# Mutating a minibinder against a Micromonospora MFS transporter

The target is an MFS transporter from Micromonospora, or possibly one domain of it.

Target sequence: MPGRGSGRGRAPVPGTPGAGVNRDPAVYWPEPHLTLEPHPRTGPVLVTVSHTVPPERQAAFVGAMRAVGRSRRRTGAMRWGLFRAGERAHVFVEVDQVRSWGEHLRQHGGRLTGADRAVEEQARELVDGEPVVPHLLPADPD

Starting binder: SEEERILRMVRALLALAEALLQSPDLSEEDRRDLRSLRDMMRAFIHHHHHHHHPAAAAALFGGPGGRRAFMEEMFRTLYRIVENFLRRDDEQ

Co-folded model of the target and the binder:
């Protein structure tokens, strides 16, 4: 029963924005930036999150992200990585691999505890601006 | 706007490509392909940043067909390379 999604699956199952603060899985982190709504069995899904982090906060950020990575794996990610784009850009990119689109939605829809959210909030406090969260989907079914 | 969302997404994925290219663990084949893609992403971003010469880059990224082809190549290539990298890292 996934709730409101991105892409507005308008014809058959539209997301319902009328309940703005609903507990839809996507509410607890940035909306996916997808060209179309994936089938729940589509996967594996690679979820990428880019962060801009000022130099003085980068050591703390990397430490906090280790806890985020553990949370991601505990709640459903098959693999997780954190990558640095370069000193000049001050950008880090987190990547999760999740078995399917449906599993991704369930991960955020009911498996996150208050402790998981606190860990994410601690990392988010070290980041400038809003994260950008592209999702990568397999070109061919596996 | 849709164009702004696409541009933000391409910038984010460019950052990922640049991060992976700094890793010594990237295979030679993937490094070559990722460099090529990085250059295309940079060209895409510059095309959308310099509006006073839109026709100069329109053939490469102009219209729905060109943008769609670029986006499909970007997603396919990044998915393959990132998945390969994460799988190898997990095995170590």
């Amino acid at each position: 029963m996934p709730g409101r999604g991105s892409g507005r699956g308008r014809a058959p199952v539209p997301g319902t924005p009328g309940a703005g603060v609903n507990r839809d899985p996507a509410v607890y982190w940035p909306e996916p930036h997808l060209t179309l709504e994936p089938h729940p069995r589509t996967g594996p899904v690679l979820v990428t999150v880019s962060h801009t982090v000022p130099p003085e906060r980068q050591a703390a950020f990397v430490g906090a992200m280790r806890a985020v990575g553990r949370s991601r794996r505990r709640t459903g990610a098959m693999r997780w990585g954190l990558f640095r784009a370069g000193e000049r850009a001050h950008v880090f990119v987190e990547v999760d691999q999740v078995r399917s689109w449906g599993e991704h939605l369930r991960q955020h829809g009911g498996r996150l505890t208050g402790a998981d959210r606190a860990v994410e909030e601690q990392a988010r406090e070290l980041v400038d601006g809003e994260p950008v969260v592209p999702h990568l989907l397999p070109a061919d079914p596996d | 706007s849709e164009e702004e969302r696409i541009l933000r997404m391409v910038r984010a994925l460019l950052a990922l490509a640049e991060a992976l290219l700094q890793s010594p663990d990237l295979s030679e084949e993937d490094r070559r392909d990722l460099r090529s893609l990085r250059d295309m992403m940079r060209a895409f971003i510059h095309h959308h940043h310099h509006h006073h010469h839109p026709a100069a880059a329109a053939a490469l990224f102009g219209g729905p067909g060109g943008r769609r082809a670029f986006m499909e190549e970007m997603f396919r290539t990044l998915y393959r390379i990132v998945e390969n990298f994460l799988r190898r890292d997990d095995e170590q």

All structures and binding effects described here are computed predictions that only experiments could confirm.

## Helices 1 and 4 against the target

The first mutant changes two residues in the binder's helix 1: leucine 13 to alanine and alanine 19 to lysine. Leu13 rests on target Pro134 and Leu136, and Ala19 on target Phe83, Arg84 and Ala85. The modelled interface deteriorates sharply, and the binder can no longer be placed reliably. Lost hydrophobic contact at 13 or a long, charged chain crowded in at 19 could be responsible. The starting design remains the running best.

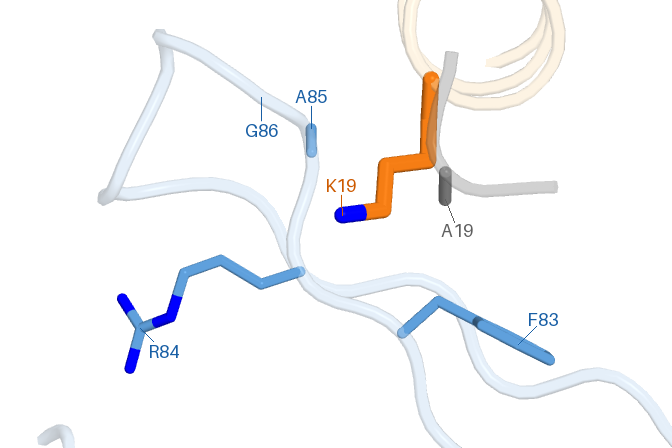
Alanine 19 to lysine near target Phe83, Arg84 and Ala85, with the old side chain gray, the new one orange and target residues blue. These views use one predicted model apiece and draw its polar contacts as dashes; the text goes by what most predictions agree on, which may be fewer bonds.

Next come methionine 9 to valine and, in helix 4, glutamate 83 to leucine. Met9 touches target Pro134, while Glu83 hydrogen-bonds to target Gln97. The modelled interface improves, and this mutant becomes the running best. Val9 only grazes the target, but Leu83 lies against target Leu46 and Gln97. Covering the nonpolar Leu46 may be worth more than the hydrogen bond, although the two mutations cannot be separated.

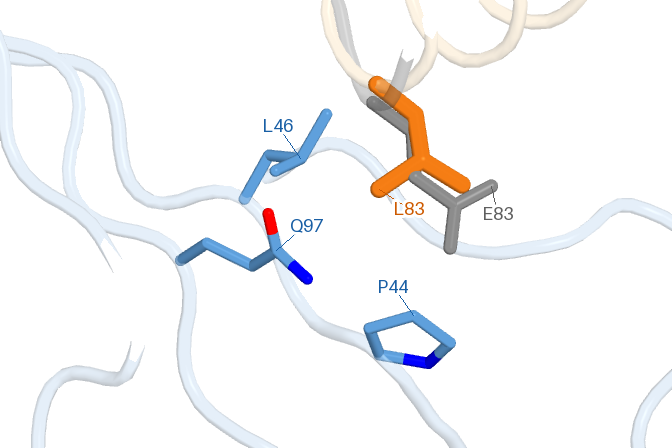
Glutamate 83 to leucine beside target Pro44, Leu46 and Gln97.

Leucine 86 to phenylalanine alters a helix 4 residue that only brushes target Leu46, Arg79, Phe83, Val95 and Gln97. Again the modelled interface improves, and the mutation is carried forward. Phe86 settles against target Leu46, Arg79, Trp80, Val95 and Gln97. Its broad ring probably fills a space on these strands that leucine occupies loosely.

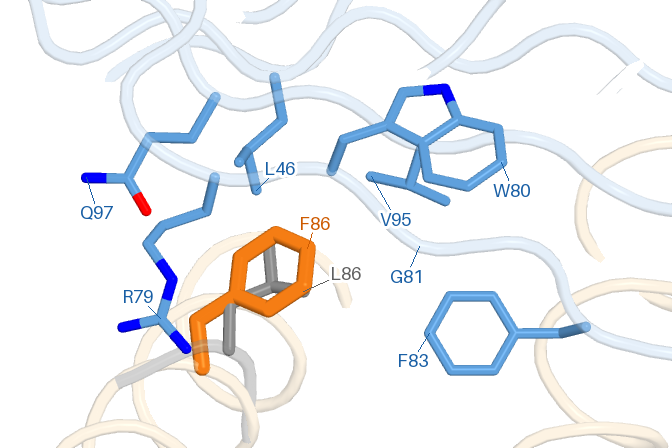
Leucine 86 to phenylalanine among target Leu46, Arg79, Trp80, Val95 and Gln97.

Alanine 19 to valine is then paired with tyrosine 79 to isoleucine. Ala19 adjoins target Phe83, Arg84 and Ala85. Tyr79 hydrogen-bonds to the backbone of target Pro44 and touches target Leu46, Leu136, Leu137 and Pro138. The modelled interface deteriorates severely, leaving no trustworthy binding position, so the pair is dropped. Isoleucine has neither tyrosine's reach nor its hydroxyl, and valine may also crowd position 19.

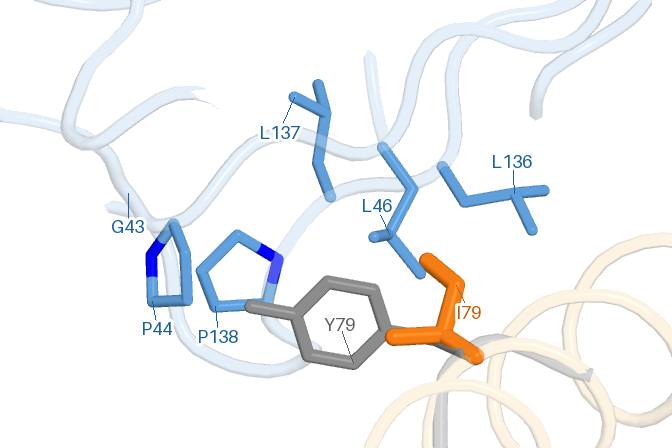
Tyrosine 79 to isoleucine, laid onto the earlier design's pose, near target Pro44, Leu46 and Leu136 to Pro138.

## The loops and strands bordering the interface

The next mutant carries phenylalanine 75 to asparagine and aspartate 89 to arginine. Phe75 touches target His33 and Leu136, and Asp89 forms a salt bridge with target Arg79. With these mutations the modelled interface improves, giving a new running best. Asn75 hydrogen-bonds to the backbone of target Leu137, binder Leu78 now meets target Leu136, and Arg89 has no lasting contact. An amide suits exposed loop backbone and may explain the gain, but neither mutation is tested alone.

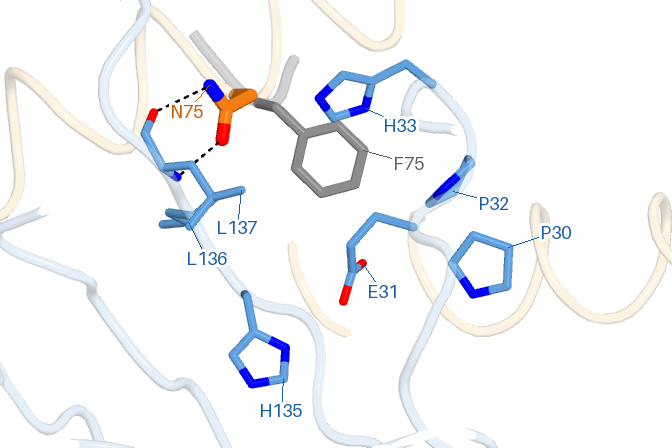
Phenylalanine 75 to asparagine near target His33, Leu136 and Leu137.

Alanine 12 to serine comes with glutamine 22 to threonine. Ala12 sits on target Val132 and Pro134, while Gln22 skims target Arg84, Ala85 and Gly86. The modelled interface is essentially unchanged, and neither is kept. Ser12 preserves alanine's contacts and adds a hydrogen bond to target Ser50, and Thr22 stays peripheral. The new bond may merely replace bonds to water.

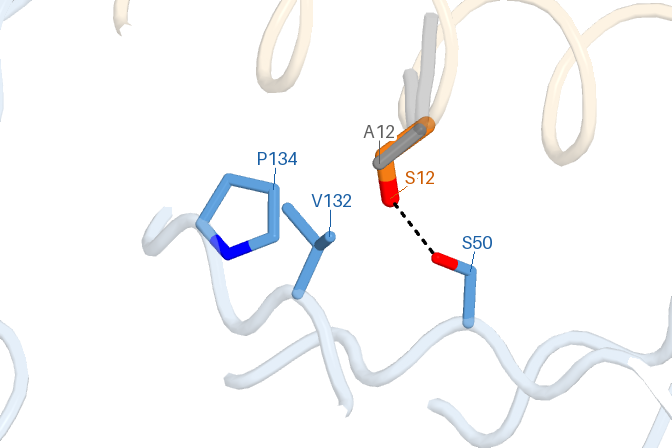
Alanine 12 to serine beside target Ser50, Val132 and Pro134.

Valine 82 to leucine and aspartate 90 to serine affect a contact with target Leu46 and a salt bridge with target Arg79, respectively. The modelled interface holds level, so the running best stands. Leu82 extends to target Val95, while Ser90 loses the salt bridge. Either both effects are small or they cancel.

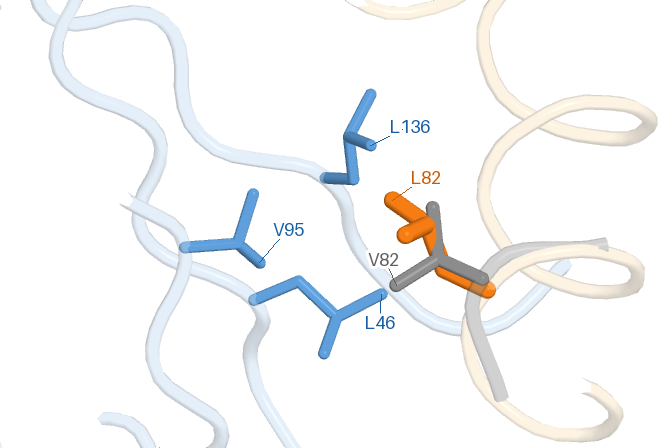
Valine 82 to leucine near target Leu46, Val95 and Leu136.

Glutamate 72 to arginine reverses the charge of a residue touching target His33. No real change in the modelled interface follows, and Glu72 stays. Arg72 finds no consistent partner, suggesting that this contact contributes little.

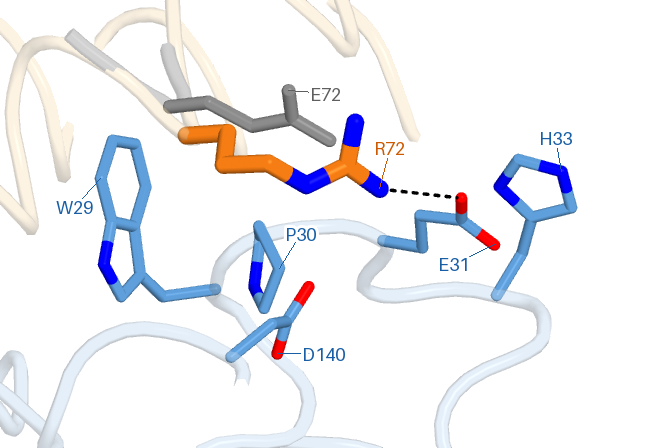
Glutamate 72 to arginine near target Glu31, His33 and Asp140.

## Helix 4 across the target's strands

Phenylalanine 85 to asparagine is combined with phenylalanine 86 to isoleucine. Phe85 leans on target Phe83, and Phe86 on target Arg79, Trp80, Val95 and Gln97. The modelled interface deteriorates greatly, and both rings are retained. Asn85 hardly reaches target Phe83, and Ile86 loses target Trp80 and Gln97. Shrinking both side chains probably leaves this surface poorly covered.

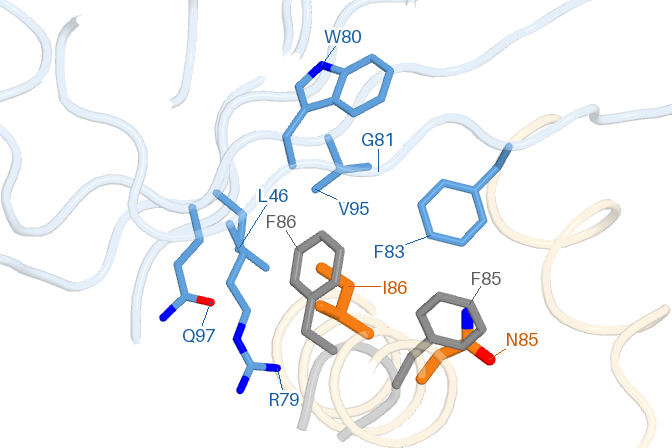
Phenylalanine 85 to asparagine and phenylalanine 86 to isoleucine near target Arg79, Trp80, Phe83, Val95 and Gln97.

Another mutant has glutamate 3 to alanine and valine 82 to methionine. Glu3 has no regular target contact, while Val82 touches target Leu46. The modelled interface stays about the same, and the pair is set aside. Ala3 remains unengaged, and Met82 additionally reaches target Phe83 and Val95. Position 82 apparently has room for a longer hydrophobic chain without needing one.

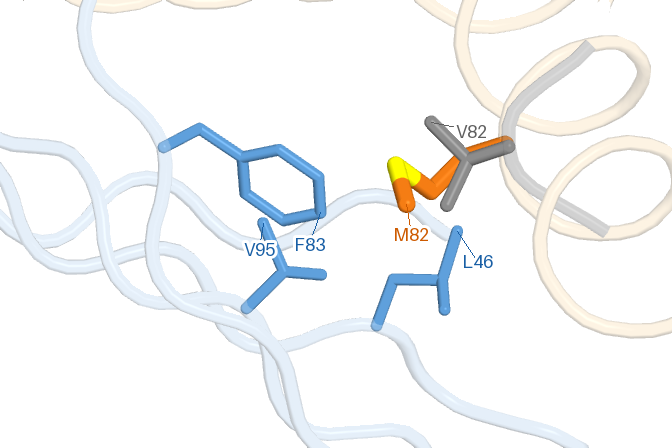
Valine 82 to methionine beside target Leu46, Phe83 and Val95.

Glutamate 2 to valine accompanies phenylalanine 86 to isoleucine. Glu2 lies clear of the target, whereas Phe86 spans target Arg79, Trp80, Val95 and Gln97. A large deterioration of the modelled interface rules this mutant out. Ile86 keeps only target Arg79. Since Val2 touches nothing on the target and both Ile86 mutants fare badly, isoleucine is the likely cause: short and branched near the backbone, it cannot cover what the ring does.

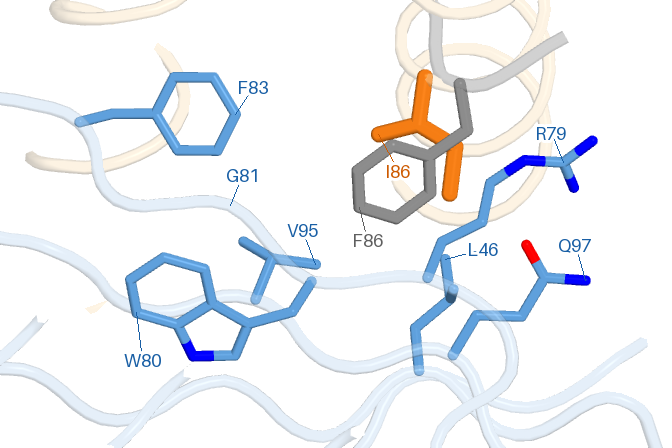
Phenylalanine 86 to isoleucine near target Arg79, Trp80, Val95 and Gln97.

Valine 82 to serine and leucine 83 to asparagine replace neighbors that both touch target Leu46, with Leu83 also meeting target Pro44 and Gln97. Here the modelled interface deteriorates, and the running best is unchanged. Ser82 makes only glancing contact with Leu46, while Asn83 trades its nonpolar contacts for a hydrogen bond to Gln97. That bond seems a poor exchange for hydrophobic cover over Leu46.

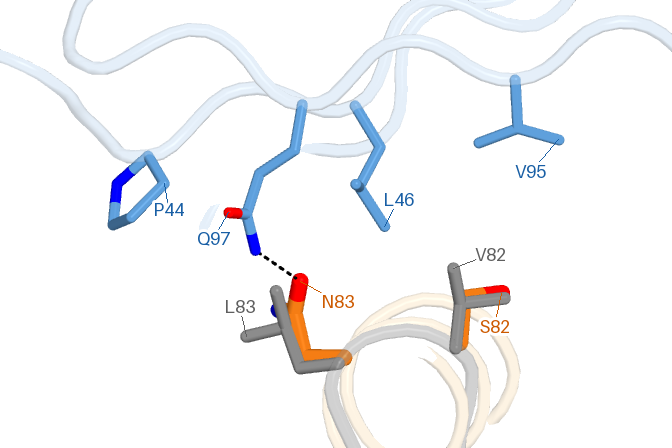
Valine 82 to serine and leucine 83 to asparagine near target Pro44, Leu46, Val95 and Gln97.

## Helix 1, the helix 4 face and their surroundings

Alanine 12 to serine is now tried alone, at the contact with target Val132 and Pro134. The modelled interface neither improves nor deteriorates, and Ala12 stays. The hydrogen bond to target Ser50 reappears, so serine fits here without a predicted advantage.

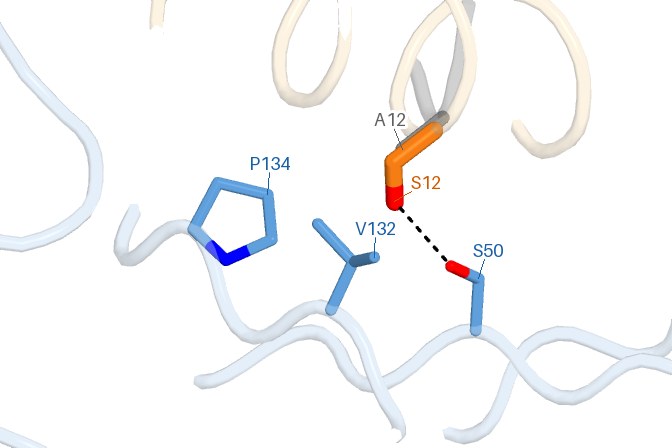
Alanine 12 to serine with target Ser50, Val132 and Pro134.

Isoleucine 6 to valine shortens a residue on target Pro32, and aspartate 90 to glutamate lengthens the salt-bridge partner of target Arg79. The modelled interface is much as before, and neither is adopted. Both interactions survive, probably because each replacement preserves the original chemistry.

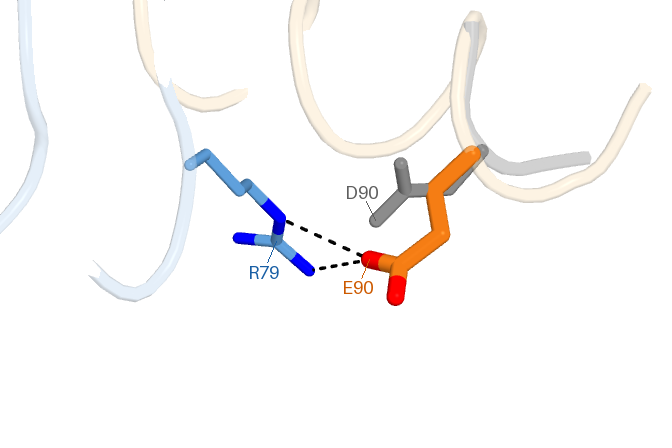
Aspartate 90 to glutamate beside target Arg79.

The following mutant combines alanine 19 to valine with tyrosine 79 to valine. Ala19 touches target Phe83, and Tyr79 lies among target Pro44, Leu46 and Leu136 to Pro138. The modelled interface deteriorates, so both are rejected. Val19 adds contacts with target Ala85 and Val93, but Val79 loses target Pro138 and Pro44, including the backbone hydrogen bond. Losing tyrosine is a plausible cause, though both mutants that remove it also carry Val19. The contacts do not explain why the Ile79 version suffers more.

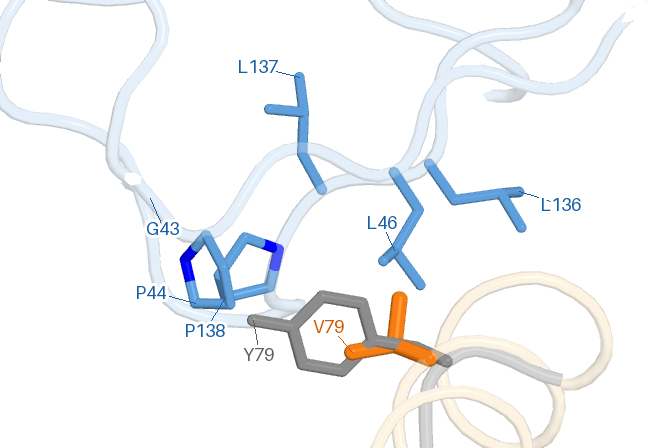
Tyrosine 79 to valine near target Pro44, Leu46 and Leu136 to Pro138.

Arginine 42 to lysine changes a helix 2 residue with no persistent target contact. This leaves the modelled interface about level, and Arg42 is kept. Lys42 forms a salt bridge with target Glu87, but such a peripheral pairing is probably weakened by water.

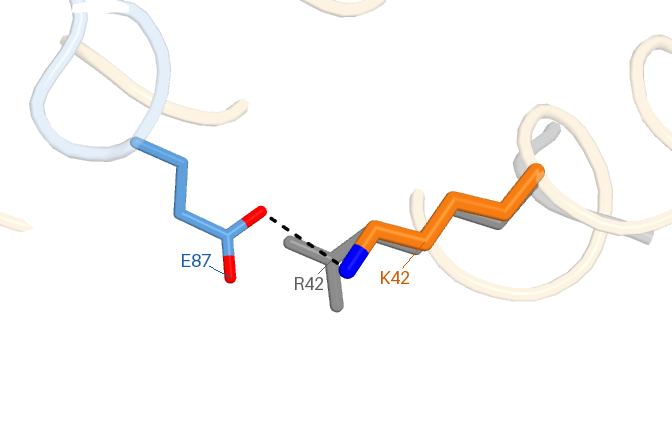
Arginine 42 to lysine beside target Glu87.

Arginine 5 to lysine is tested with valine 82 to lysine. Arg5 hydrogen-bonds to the backbone of target Pro30, and Val82 sits on target Leu46. The modelled interface deteriorates drastically, with no dependable bound arrangement, and the mutant is discarded. Burying a charge at 82, where leucine and methionine are tolerated, is the likelier problem, although losing Arg5 may contribute.

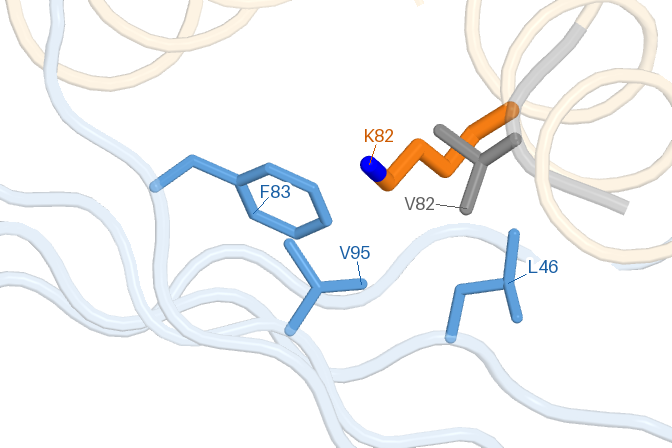
Valine 82 to lysine near target Leu46, Phe83 and Val95.

Valine 82 to methionine and phenylalanine 86 to methionine alter the contacts with target Leu46 and with target Arg79, Trp80, Val95 and Gln97, respectively. The modelled interface shows no clear change, and the running best stands. Met82 again reaches target Phe83 and Val95, while Met86 keeps target Arg79, Trp80 and Val95. Methionine's long, flexible chain apparently substitutes for the ring better than isoleucine does, at least alongside Met82.

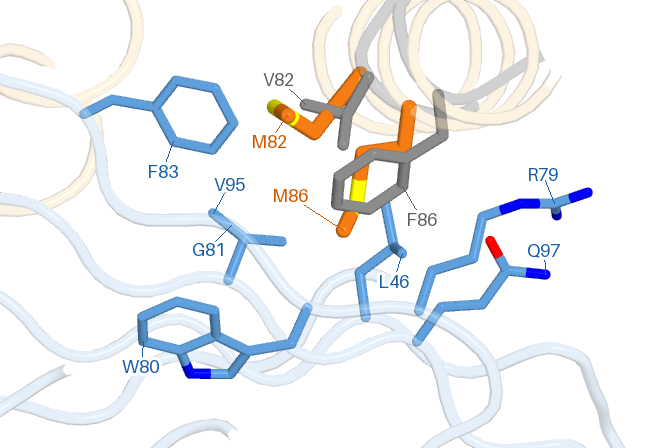
Valine 82 to methionine and phenylalanine 86 to methionine among target Leu46, Arg79, Trp80, Phe83 and Val95.

Arginine 87 to glutamate reverses a charge that only skirts target Arg79. The modelled interface is effectively the same, and the mutation is not kept. The new glutamate also makes little contact, probably too little for its opposite charge to matter.

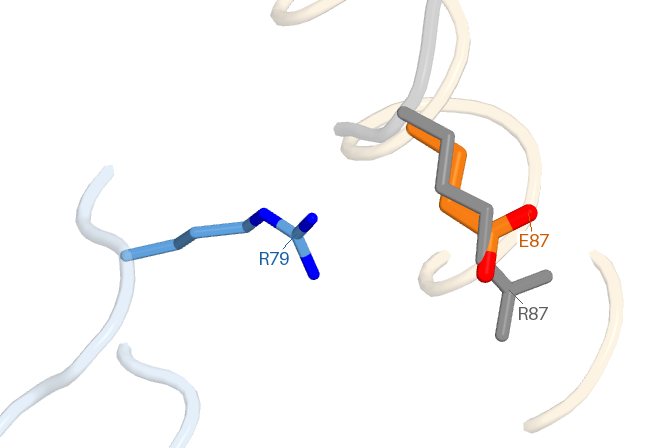
Arginine 87 to glutamate near target Arg79.

## What the target wants from a binder

The best design overall carries methionine 9 to valine, phenylalanine 75 to asparagine, glutamate 83 to leucine, leucine 86 to phenylalanine and aspartate 89 to arginine. Its modelled interface is confidently predicted and greatly improved over the start.

Final binder: SEEERILRVVRALLALAEALLQSPDLSEEDRRDLRSLRDMMRAFIHHHHHHHHPAAAAALFGGPGGRRAFMEEMNRTLYRIVLNFFRRRDEQ

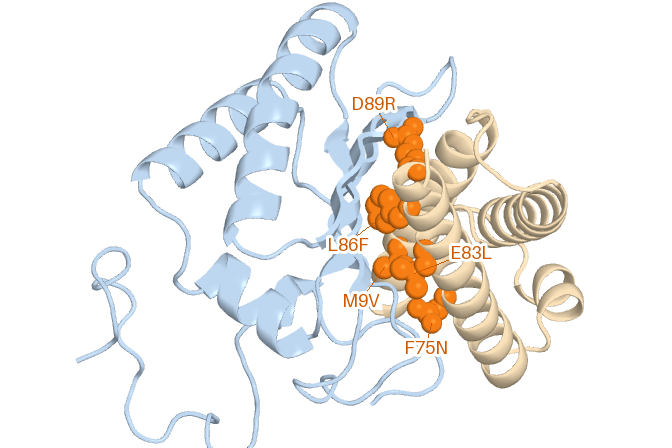
The final complex, with the target pale blue, the binder pale orange and side chains that differ from the start as orange spheres.

The predictions favor hydrophobic cover of the target's strands by helix 4. Binder position 86 has the clearest preference: phenylalanine, reaching target Arg79, Trp80, Val95 and Gln97, with methionine tolerated alongside Met82. Around target Leu46, they favor valine, leucine or methionine at 82 and leucine at 83. The best design also keeps Phe85 on target Phe83, and uses Tyr79 and Asn75 to hydrogen-bond to the target's loop backbone. In helix 1, it keeps a small residue at 12, Leu13 on target Pro134 and Leu136, Leu16 on target Val93 and Val95, and alanine at 19.

The predictions disfavor mutants with isoleucine at 86, serine or lysine at 82, a shortened side chain at 13 or 79, or a larger one at 19, though all this evidence comes from paired mutations. Extra hydrogen bonds and charge changes at positions 12, 42, 72 and 87 bring no predicted gain, so close hydrophobic fit at the center deserves attention first.